The target is phosphoserine phosphatase from Hymenolepididae, a family of tapeworms; the sequence shown may be one domain of it. The enzyme removes phosphate from phosphoserine to give serine. The binder is a 70-residue minibinder. Every structure and every verdict below is computed, not measured, so any talk of better or worse binding is a prediction.

Target sequence: MPDFSHIKVVCLDVDGTVCPEEGIDEVGEYCRKGDIVREIRLIASLRANKIDIYLVSGGLFDLVIRVARQLGIPEDHVYANRLIYDANGMVIDFDRTQPVSHSMGKAEVVALLKSKLSPGDGVLIIGDGAIDAAACPPADAFIGFGGIYERQTVKSRAKYYFYSMDDIHKFLEDAGLIRSPCLNDL

Starting binder sequence: PSQAFLEEFVRFLKEEVGIFAQAPEDVLFDMLRNWDLEEFIDSLAVILREAGHREGERKLRRLRRKLRAQ

Modelled complex:
């Protein structure tokens, strides 16, 4: 059983992990209602263990922020691409300072977050795609998620691979990242 | 992705989606080579669906299939 007790930051991919690929759901949670509850539970468990959580997406910020709001993740913990508009509201460019607009941009985010940690503390990235896996390193671990889409190239290479958020939660408990609430606090 | 695919995607962005209409093509080719295209396509799908742009949605599904075949 691996030891993840040194992980202090978790980066979550959005599309294919917390949302269907084409379905950032603006209307409701009818097709993902059970999954969002498990995602919220995972996030609450991580926060209770003093773990910082970030959404890291190659998608557009104006849409990814909707997912962040549903999950209770603050705007300054969201990395996504931003468009630049002219005075008439037409899109004319994109924000080149966003790491996710760069080649290997998810690895840049992980490196930045890791640079703020004490030596020996680590970053975990969870995602469904090869780009997420390629951010490890500098991430200390990658967990592949196949609950929405099973990408065979990721599954065959990932050391850790799960099909449900409940299985990820259980694994993180067993690996020492998530612990039961302190009895003195109850 | 191939240069032919990138040229088709840039035309799609400018003509069907109506974004980046005045951006230089070289800037957009660089963007499309560096960005995670699968995740960008996911955002575009939401934009087109919210706009009711059914022809754009059909063309986007075709582009995603072509990307995955690269």
């Amino acid at each position: 059983m691996p030891d993840f007790s040194h992980i202090k930051v978790v980066c979550l991919d959005v599309d294919g992990t917390v949302c269907p690929e084409e379905g950032i759901d603006e209307v409701g949670e009818y097709c993902r209602k059970g999954d969002i509850v498990r995602e919220i539970r995972l996030i609450a468990s991580l926060r209770a263990n003093k773990i910082d959580i970030y959404l890291v997406s190659g998608g557009l910020f104006d849409l990814v922020i909707r997912v962040a709001r549903q999950l209770g993740i603050p705007e300054d913990h969201v990395y996504a691409n931003r468009l630049i508009y002219d005075a008439n509201g037409m899109v004319i460019d994109f924000d080149r300072t966003q790491p996710v607009s760069h080649s290997m941009g998810k690895a840049e985010v992980v490196a930045l977050l890791k640079s703020k940690l004490s030596p020996g503390d680590g970053v975990l990235i969870i995602g469904d795609g090869a780009i997420d896996a390629a951010a490890c390193p500098p991430a200390d671990a990658f967990i592949g998620f196949g609950g929405i889409y099973e990408r065979q190239t990721v599954k065959s290479r990932a050391k850790y691979y799960f099909y449900s958020m409940d299985d990820i939660h259980k694994f993180l408990e067993d690996a020492g990242l998530i612990r039961s609430p302190c009895l003195n606090d109850l | 992705p191939s240069q032919a695919f990138l040229e088709e995607f840039v035309r799609f962005l400018k003509e069907e989606v109506g974004i980046f209409a005045q951006a230089p093509e070289d800037v957009l080719f660089d963007m499309l080579r560096n960005w995670d295209l699968e995740e960008f396509i996911d955002s575009l799908a939401v934009i087109l669906r919210e706009a009711g742009h059914r022809e754009g949605e059909r063309k986007l599904r075709r582009l995603r299939r072509k990307l995955r075949a690269q």

The site on the target has two characters. One part is acidic, with Asp13, Asp15, Glu21 and Glu22, though Lys106 sits among them and Arg66 is nearby. The other is largely greasy: Leu60 and Leu63 on one side, then Leu83, Val91, Ile92 and Phe94. In the starting design, the binder's loop around Ile19 and Phe20 covers Val91, its second helix reaches Phe94, and its third helix runs past Leu60 towards the acidic patch. Each candidate below changes the working design, meaning the best one so far.

## Candidate 1: positions 43 and 46

What happens when two neighbours on the binder's third helix become more polar? The changes are serine 43 to glutamate and valine 46 to glutamine. Ser43 hydrogen-bonds to the backbone of the target's Leu60 and packs against it; Val46 rests on the target's Leu63.

Result: far inferior by the score, so the working design stays. The model finds no placement it trusts, leaving no new contacts to read. Larger, more polar side chains probably suit these leucines poorly, but the two changes can't be separated.

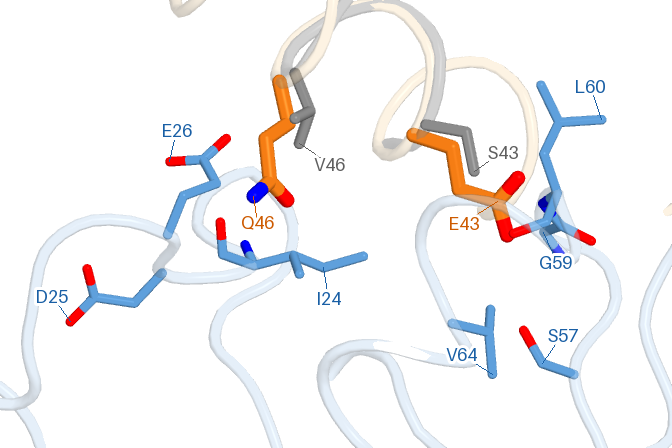
Serine 43 to glutamate and valine 46 to glutamine, laid onto the earlier design's pose, with old side chains gray, new ones orange and the target's Ile24, Asp25, Glu26, Ser57, Gly59, Leu60 and Val64 blue. Here and below, any dashes link polar atoms that lie close in one sampled model; the text counts only contacts that most of the models share.

## Candidate 2: position 31

Can an aromatic ring replace a flexible chain against the target's Phe94? Met31, on the binder's second helix, packs there, and the change is methionine 31 to tyrosine.

Result: by the score, this candidate is far inferior and is not kept. No reliable pose emerges. Tyrosine is bulkier and carries a polar hydroxyl, which may be what this spot resists.

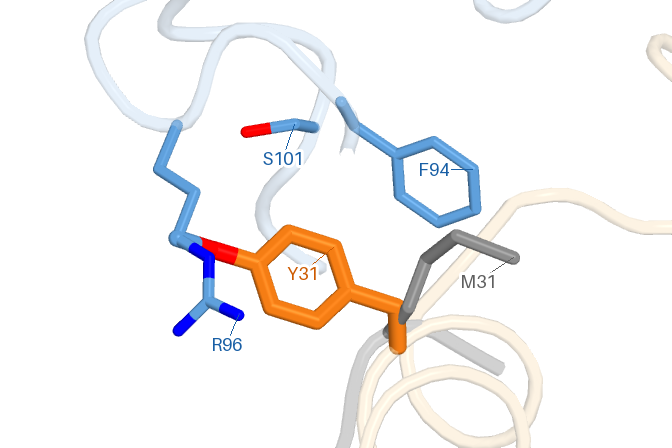
Methionine 31 to tyrosine, with the target's Phe94, Arg96 and Ser101.

## Candidate 3: position 39

Does the binder's third helix need a negative charge at position 39? Glu39 forms a salt bridge with the target's Lys106 and hydrogen-bonds to the backbone of Gly58, yet it also sits near the like-charged Asp13 and Asp132. The change is glutamate 39 to glutamine, close in size but neutral.

Result: far inferior by the score; the working design is unchanged. The prediction no longer settles on a dependable pose. A neutral side chain can't form the salt bridge with Lys106, and that loss probably outweighs any relief from the nearby aspartates.

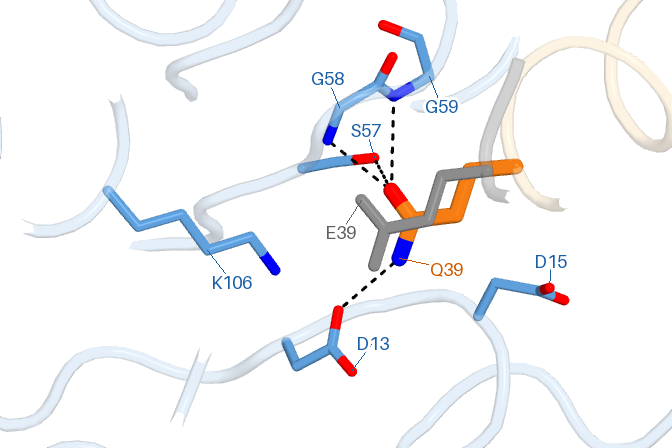
Glutamate 39 to glutamine, with the target's Asp13, Asp15, Ser57, Gly58, Gly59 and Lys106.

## Candidate 4: position 40

Is there room for a larger aromatic beside the target's Leu60? Phe40, on the binder's third helix, packs on that leucine, and the change is phenylalanine 40 to tryptophan.

Result: the score puts this candidate far behind, clearly inferior, and it is dropped. Its pose can't be trusted, so no contacts can be compared. Tryptophan's extra bulk is the likeliest problem.

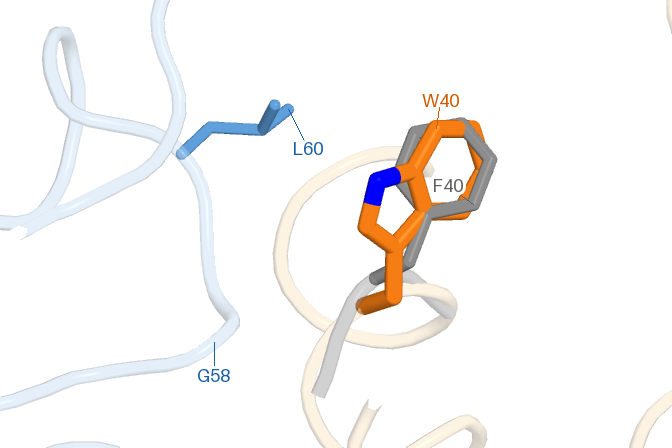
Phenylalanine 40 to tryptophan, with the target's Gly58 and Leu60.

## Candidate 5: positions 16 and 39

What if the acid at position 39 stays but gets shorter? Glutamate 39 to aspartate comes together with glutamate 16 to aspartate, on the first helix. Glu39 has the contacts described above; Glu16 has no steady contact with the target.

Result: far superior by the score, and this becomes the new working design. Asp39 keeps the salt bridge with Lys106 and the hydrogen bond to Gly58's backbone, and now lies near Asp13 and Asp15. Asp16 still touches nothing steadily. The contacts are so similar that they don't explain the size of the gain, and the pair shares the credit.

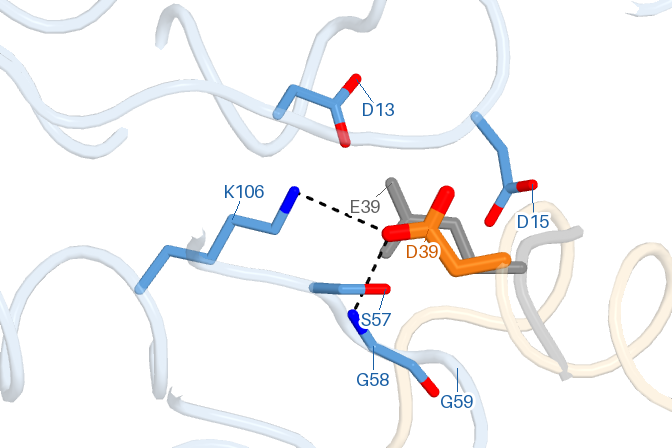
Glutamate 39 to aspartate, with the target's Asp13, Asp15, Ser57, Gly58, Gly59 and Lys106.

## Candidate 6: position 57

Does a charge on the binder's fourth helix matter if it has no steady target contact? The change is glutamate 57 to serine.

Result: neither superior nor inferior by the score, which calls it about even, so the working design stays. Ser57 of the binder makes no steady contact either, which fits the flat outcome.

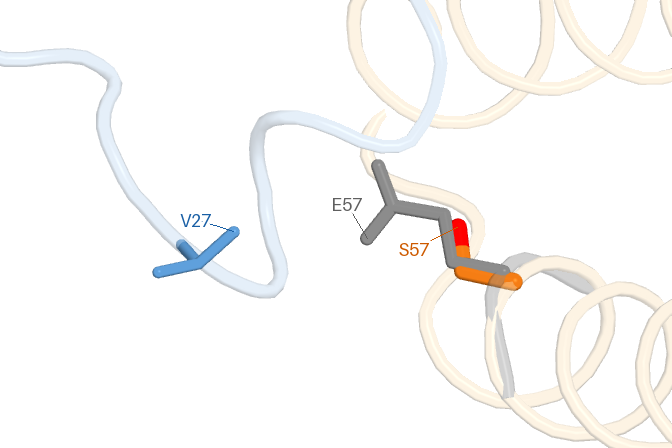
Glutamate 57 to serine, with the target's Val27.

## Candidate 7: position 34

Would a long, positively charged side chain serve at the end of the binder's second helix? Asn34 packs against the target's His102 and Ser103. The change is asparagine 34 to lysine.

Result: inferior by the score, and not carried forward. Lys34 only grazes Ser101, His102 and Ser103. A long, flexible chain probably settles less snugly here than compact asparagine.

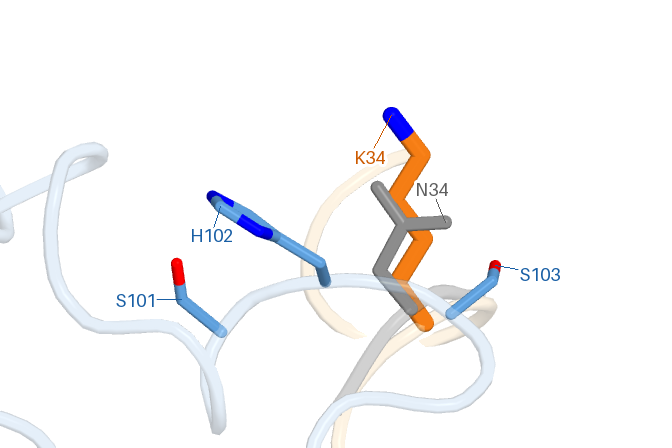
Asparagine 34 to lysine, with the target's Ser101, His102 and Ser103.

## Candidate 8: position 18

Can a stiffer residue serve in the loop that leads to the target's Val91? Gly18 makes only slight contact with the target's Met90, and the change is glycine 18 to proline.

Result: this one is superior by the score and becomes the working design. Pro18 itself still just skims Met90, but its neighbours rearrange. The backbone hydrogen bond to Val91 passes from Phe20 to Ile19, Ala23 now packs on Val91 and Pro24 on Ile92, while Phe20 gives up its packing on Ile92 and Asp93. Proline is more rigid than glycine, so it may steady the loop.

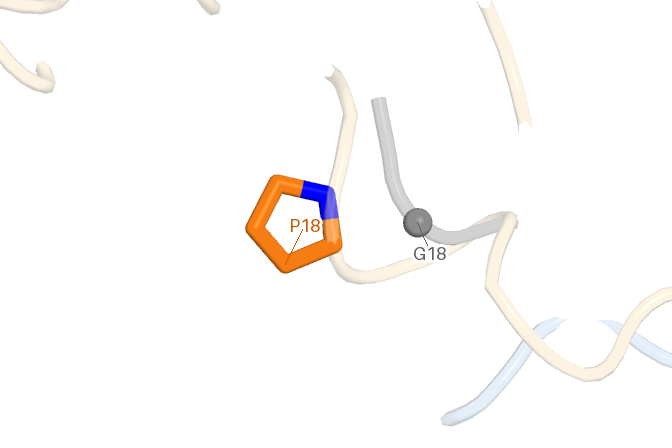
Glycine 18 to proline, where no target residue is close enough to be drawn.

## Candidate 9: position 35

How much of a tryptophan is needed between the binder's second and third helices? Trp35 packs on the target's Leu60, Asn81, Phe94 and Ser101. The change is tryptophan 35 to phenylalanine.

Result: about level by the score, so the working design is kept. Phe35 loses Leu60 but holds the other three. Elsewhere, Arg68 swaps its salt bridge from Glu21 to Glu29, and Arg65 packs on Val27. A smaller aromatic ring seems to be enough.

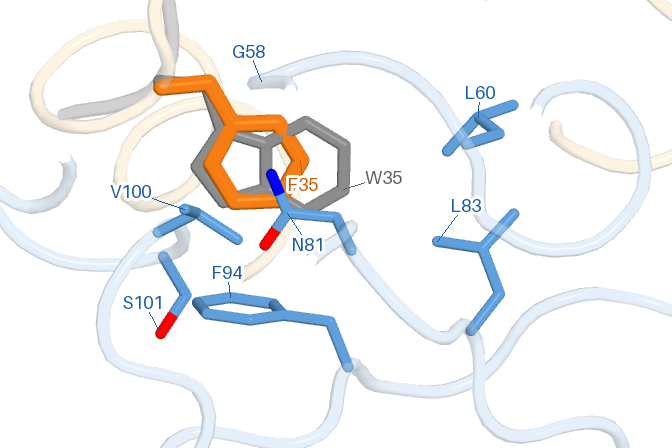
Tryptophan 35 to phenylalanine, with the target's Gly58, Leu60, Asn81, Leu83, Phe94, Val100 and Ser101.

## Candidate 10: positions 49 and 68

Do two arginines facing the acidic patch need their charge? Arg49, on the third helix, packs on the target's Glu22. Arg68, on the fourth, forms a salt bridge with Glu21 but sits near the like-charged Arg151. Both change from arginine to glutamine.

Result: no real difference by the score; the working design stays. Gln49 has no steady contact and Gln68 only brushes Arg151. The binder's Asp36 now packs on Lys106 but nears Asp13 and Asp132, while Asp42 moves off Asp15. These arginine contacts may add little overall, at least as a pair.

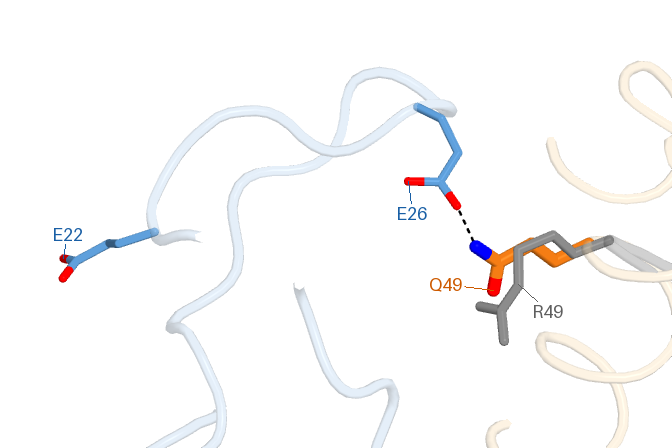
Arginine 49 to glutamine, with the target's Glu22 and Glu26.

## Candidate 11: positions 4 and 57

What do changes away from the contact surface do? Alanine 4 to proline, on the first helix, joins glutamate 57 to arginine, on the fourth. Neither original residue has a steady target contact.

Result: the score again sees nothing to choose, and the working design remains. Neither Pro4 nor Arg57 gains a steady contact, in keeping with that verdict.

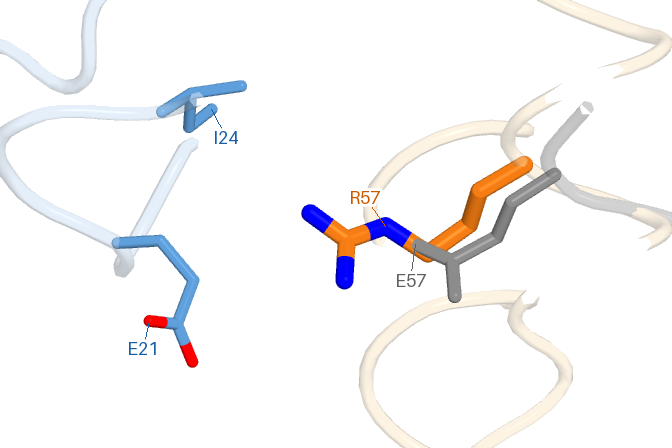
Glutamate 57 to arginine, with the target's Glu21 and Ile24.

## Candidate 12: positions 19 and 23

How does the loop over the target's Val91 respond to a smaller residue and a charged one? The changes are isoleucine 19 to alanine and alanine 23 to arginine. Ile19 packs on Val91 and makes a backbone hydrogen bond to it; Ala23 packs there too.

Result: far inferior by the score, and set aside. The pose shifts, and neither Ala19 nor Arg23 keeps a steady contact. Pro24 and Val27 also lose their packing on Ile92, Asp93 and Phe94. Less greasy surface at 19 and a charge at 23 could each contribute; the test can't divide the blame.

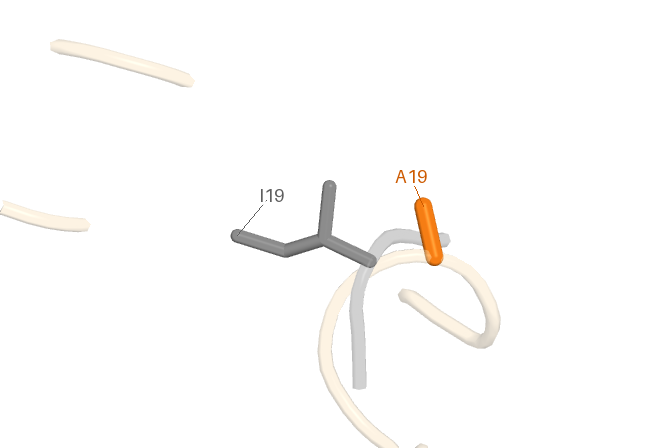
Isoleucine 19 to alanine, with the old binder laid onto the new pose and no target residue close enough to be drawn.

## Candidate 13: positions 18 and 49

Can position 18 hold a large aromatic? Proline 18 to tryptophan comes with arginine 49 to serine. Pro18 lightly touches the target's Met90, and Arg49 packs on Glu22.

Result: by the score, far inferior, so the working design stands. The binder adopts a different pose in which neither new residue has a steady contact. Tryptophan's bulk is a plausible cause, since losing Arg49 was tolerated in candidate 10, but serine 49 was never tried alone.

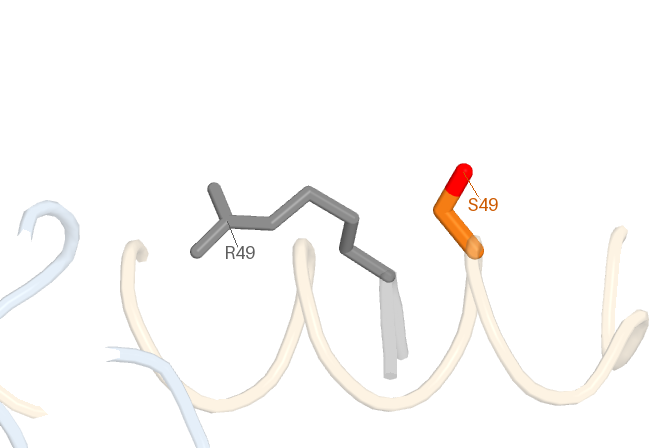
Arginine 49 to serine, with the old binder laid onto the new pose and no target residue close enough to be drawn.

## Candidate 14: positions 35 and 43

Does a short acid suit position 43? Serine 43 to aspartate is paired with tryptophan 35 to phenylalanine. Ser43 packs on the target's Leu60 and hydrogen-bonds to its backbone; Trp35 has the contacts seen in candidate 9.

Result: inferior by the score, and not adopted. Asp43 keeps the hydrogen bond and packs on Gly59, Leu60 and Leu63, while Phe35 behaves as before. Elsewhere, Arg61 packs on Glu26, but Asp36 and Arg68 lose salt bridges to Lys106 and Glu21, and Asp42 leaves Asp15. Phenylalanine 35 alone was about even, so suspicion falls on Asp43, perhaps because a charge sits poorly beside leucines.

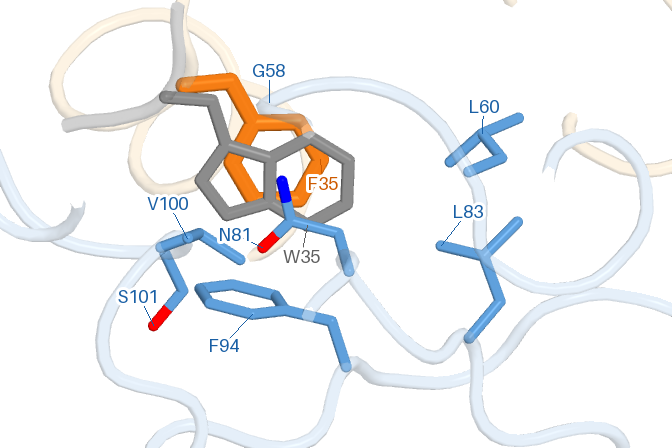
Tryptophan 35 to phenylalanine, with the target's Gly58, Leu60, Asn81, Leu83, Phe94, Val100 and Ser101.

## Candidate 15: position 39

Does the acid's length matter at position 39? The change is aspartate 39 to glutamate. Asp39 bridges to the target's Lys106 and hydrogen-bonds to Gly58's backbone, close to Asp13 and Asp15.

Result: about equal by the score, so aspartate stays in the working design. Glu39 keeps both attractive contacts and sits near Asp13 and Asp132, although the binder's Asp36 loses its own salt bridge with Lys106. The shared negative charge probably matters more than the length.

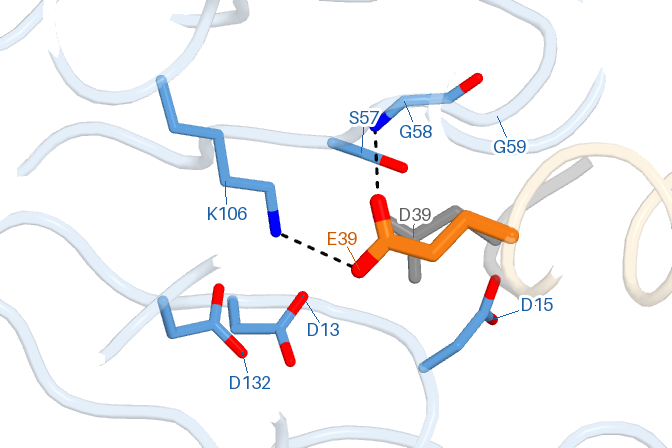
Aspartate 39 to glutamate, with the target's Asp13, Asp15, Ser57, Gly58, Gly59, Lys106 and Asp132.

## Candidate 16: position 22

Can a positive charge replace a neutral side chain over the target's Met90? Gln22, in the binder's loop, packs there, and the change is glutamine 22 to lysine.

Result: the score separates the two barely if at all, and the working design stays. Lys22 still packs on Met90, though Arg68 loses its salt bridge with Glu21. The preserved packing probably explains the tolerance.

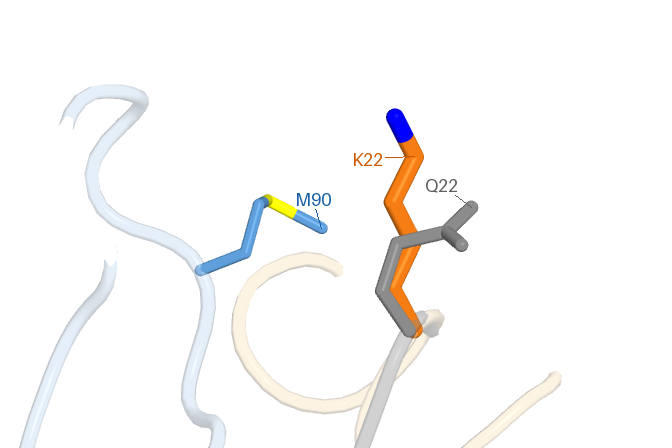
Glutamine 22 to lysine, with the target's Met90.

## Candidate 17: position 47

Would a longer, more flexible greasy chain do more beside the target's leucines? Ile47, on the third helix, lightly touches Leu60 and Leu63. The change is isoleucine 47 to methionine.

Result: on a par by the score, so isoleucine is retained. Met47 packs more firmly on Leu63, but both side chains are greasy, and the exchange appears close to neutral.

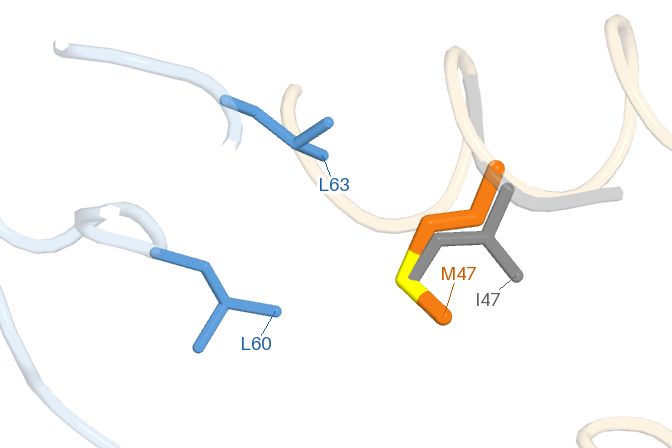
Isoleucine 47 to methionine, with the target's Leu60 and Leu63.

## The design that remains

The best design overall is candidate 8, which carries aspartate 16, proline 18 and aspartate 39. It is far superior to the start by the score, and its predicted interface is confident.

Final binder sequence: PSQAFLEEFVRFLKEDVPIFAQAPEDVLFDMLRNWDLEDFIDSLAVILREAGHREGERKLRRLRRKLRAQ

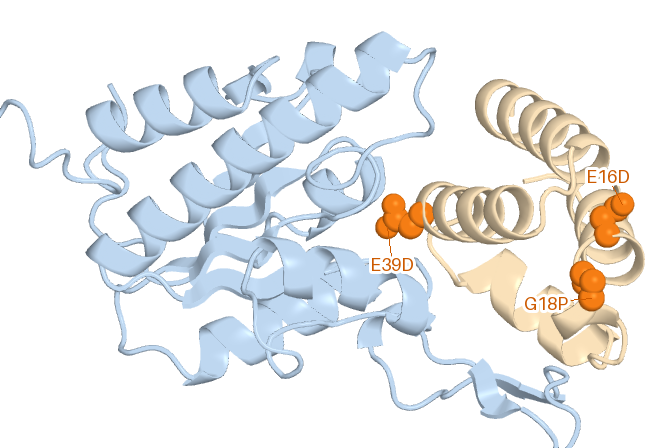
The whole final complex, with the target pale blue, the binder pale orange and the side chains that differ from the start shown as orange spheres.

## What this target wants from a binder

The predictions favor a binder that is greasy where the target is greasy and acidic where it meets Lys106. Over the target's Val91, the loop keeps Ile19 and Ala23; shrinking one and charging the other fails as a pair. Proline is favored over glycine at 18, and tryptophan there looks risky, though it was tried only alongside another change. Position 22 accepts glutamine or lysine.

Against Phe94 and Leu60, Met31 and Phe40 are favored over the bulkier aromatics tried. Position 35 accepts tryptophan or phenylalanine, and compact asparagine is preferred to lysine at 34. Near Leu60 and Leu63, small, uncharged Ser43 looks safer than an acid, Val46 is best left greasy until it is tested alone, and position 47 takes isoleucine or methionine.

Position 39 needs a negative charge to meet Lys106: aspartate and glutamate both serve, while neutral glutamine does not. Arg49 and Arg68 can both become glutamine at little predicted cost, and positions 4 and 57, away from the interface, tolerate the changes tried. The part played by aspartate 16 remains open, because it was never tested alone.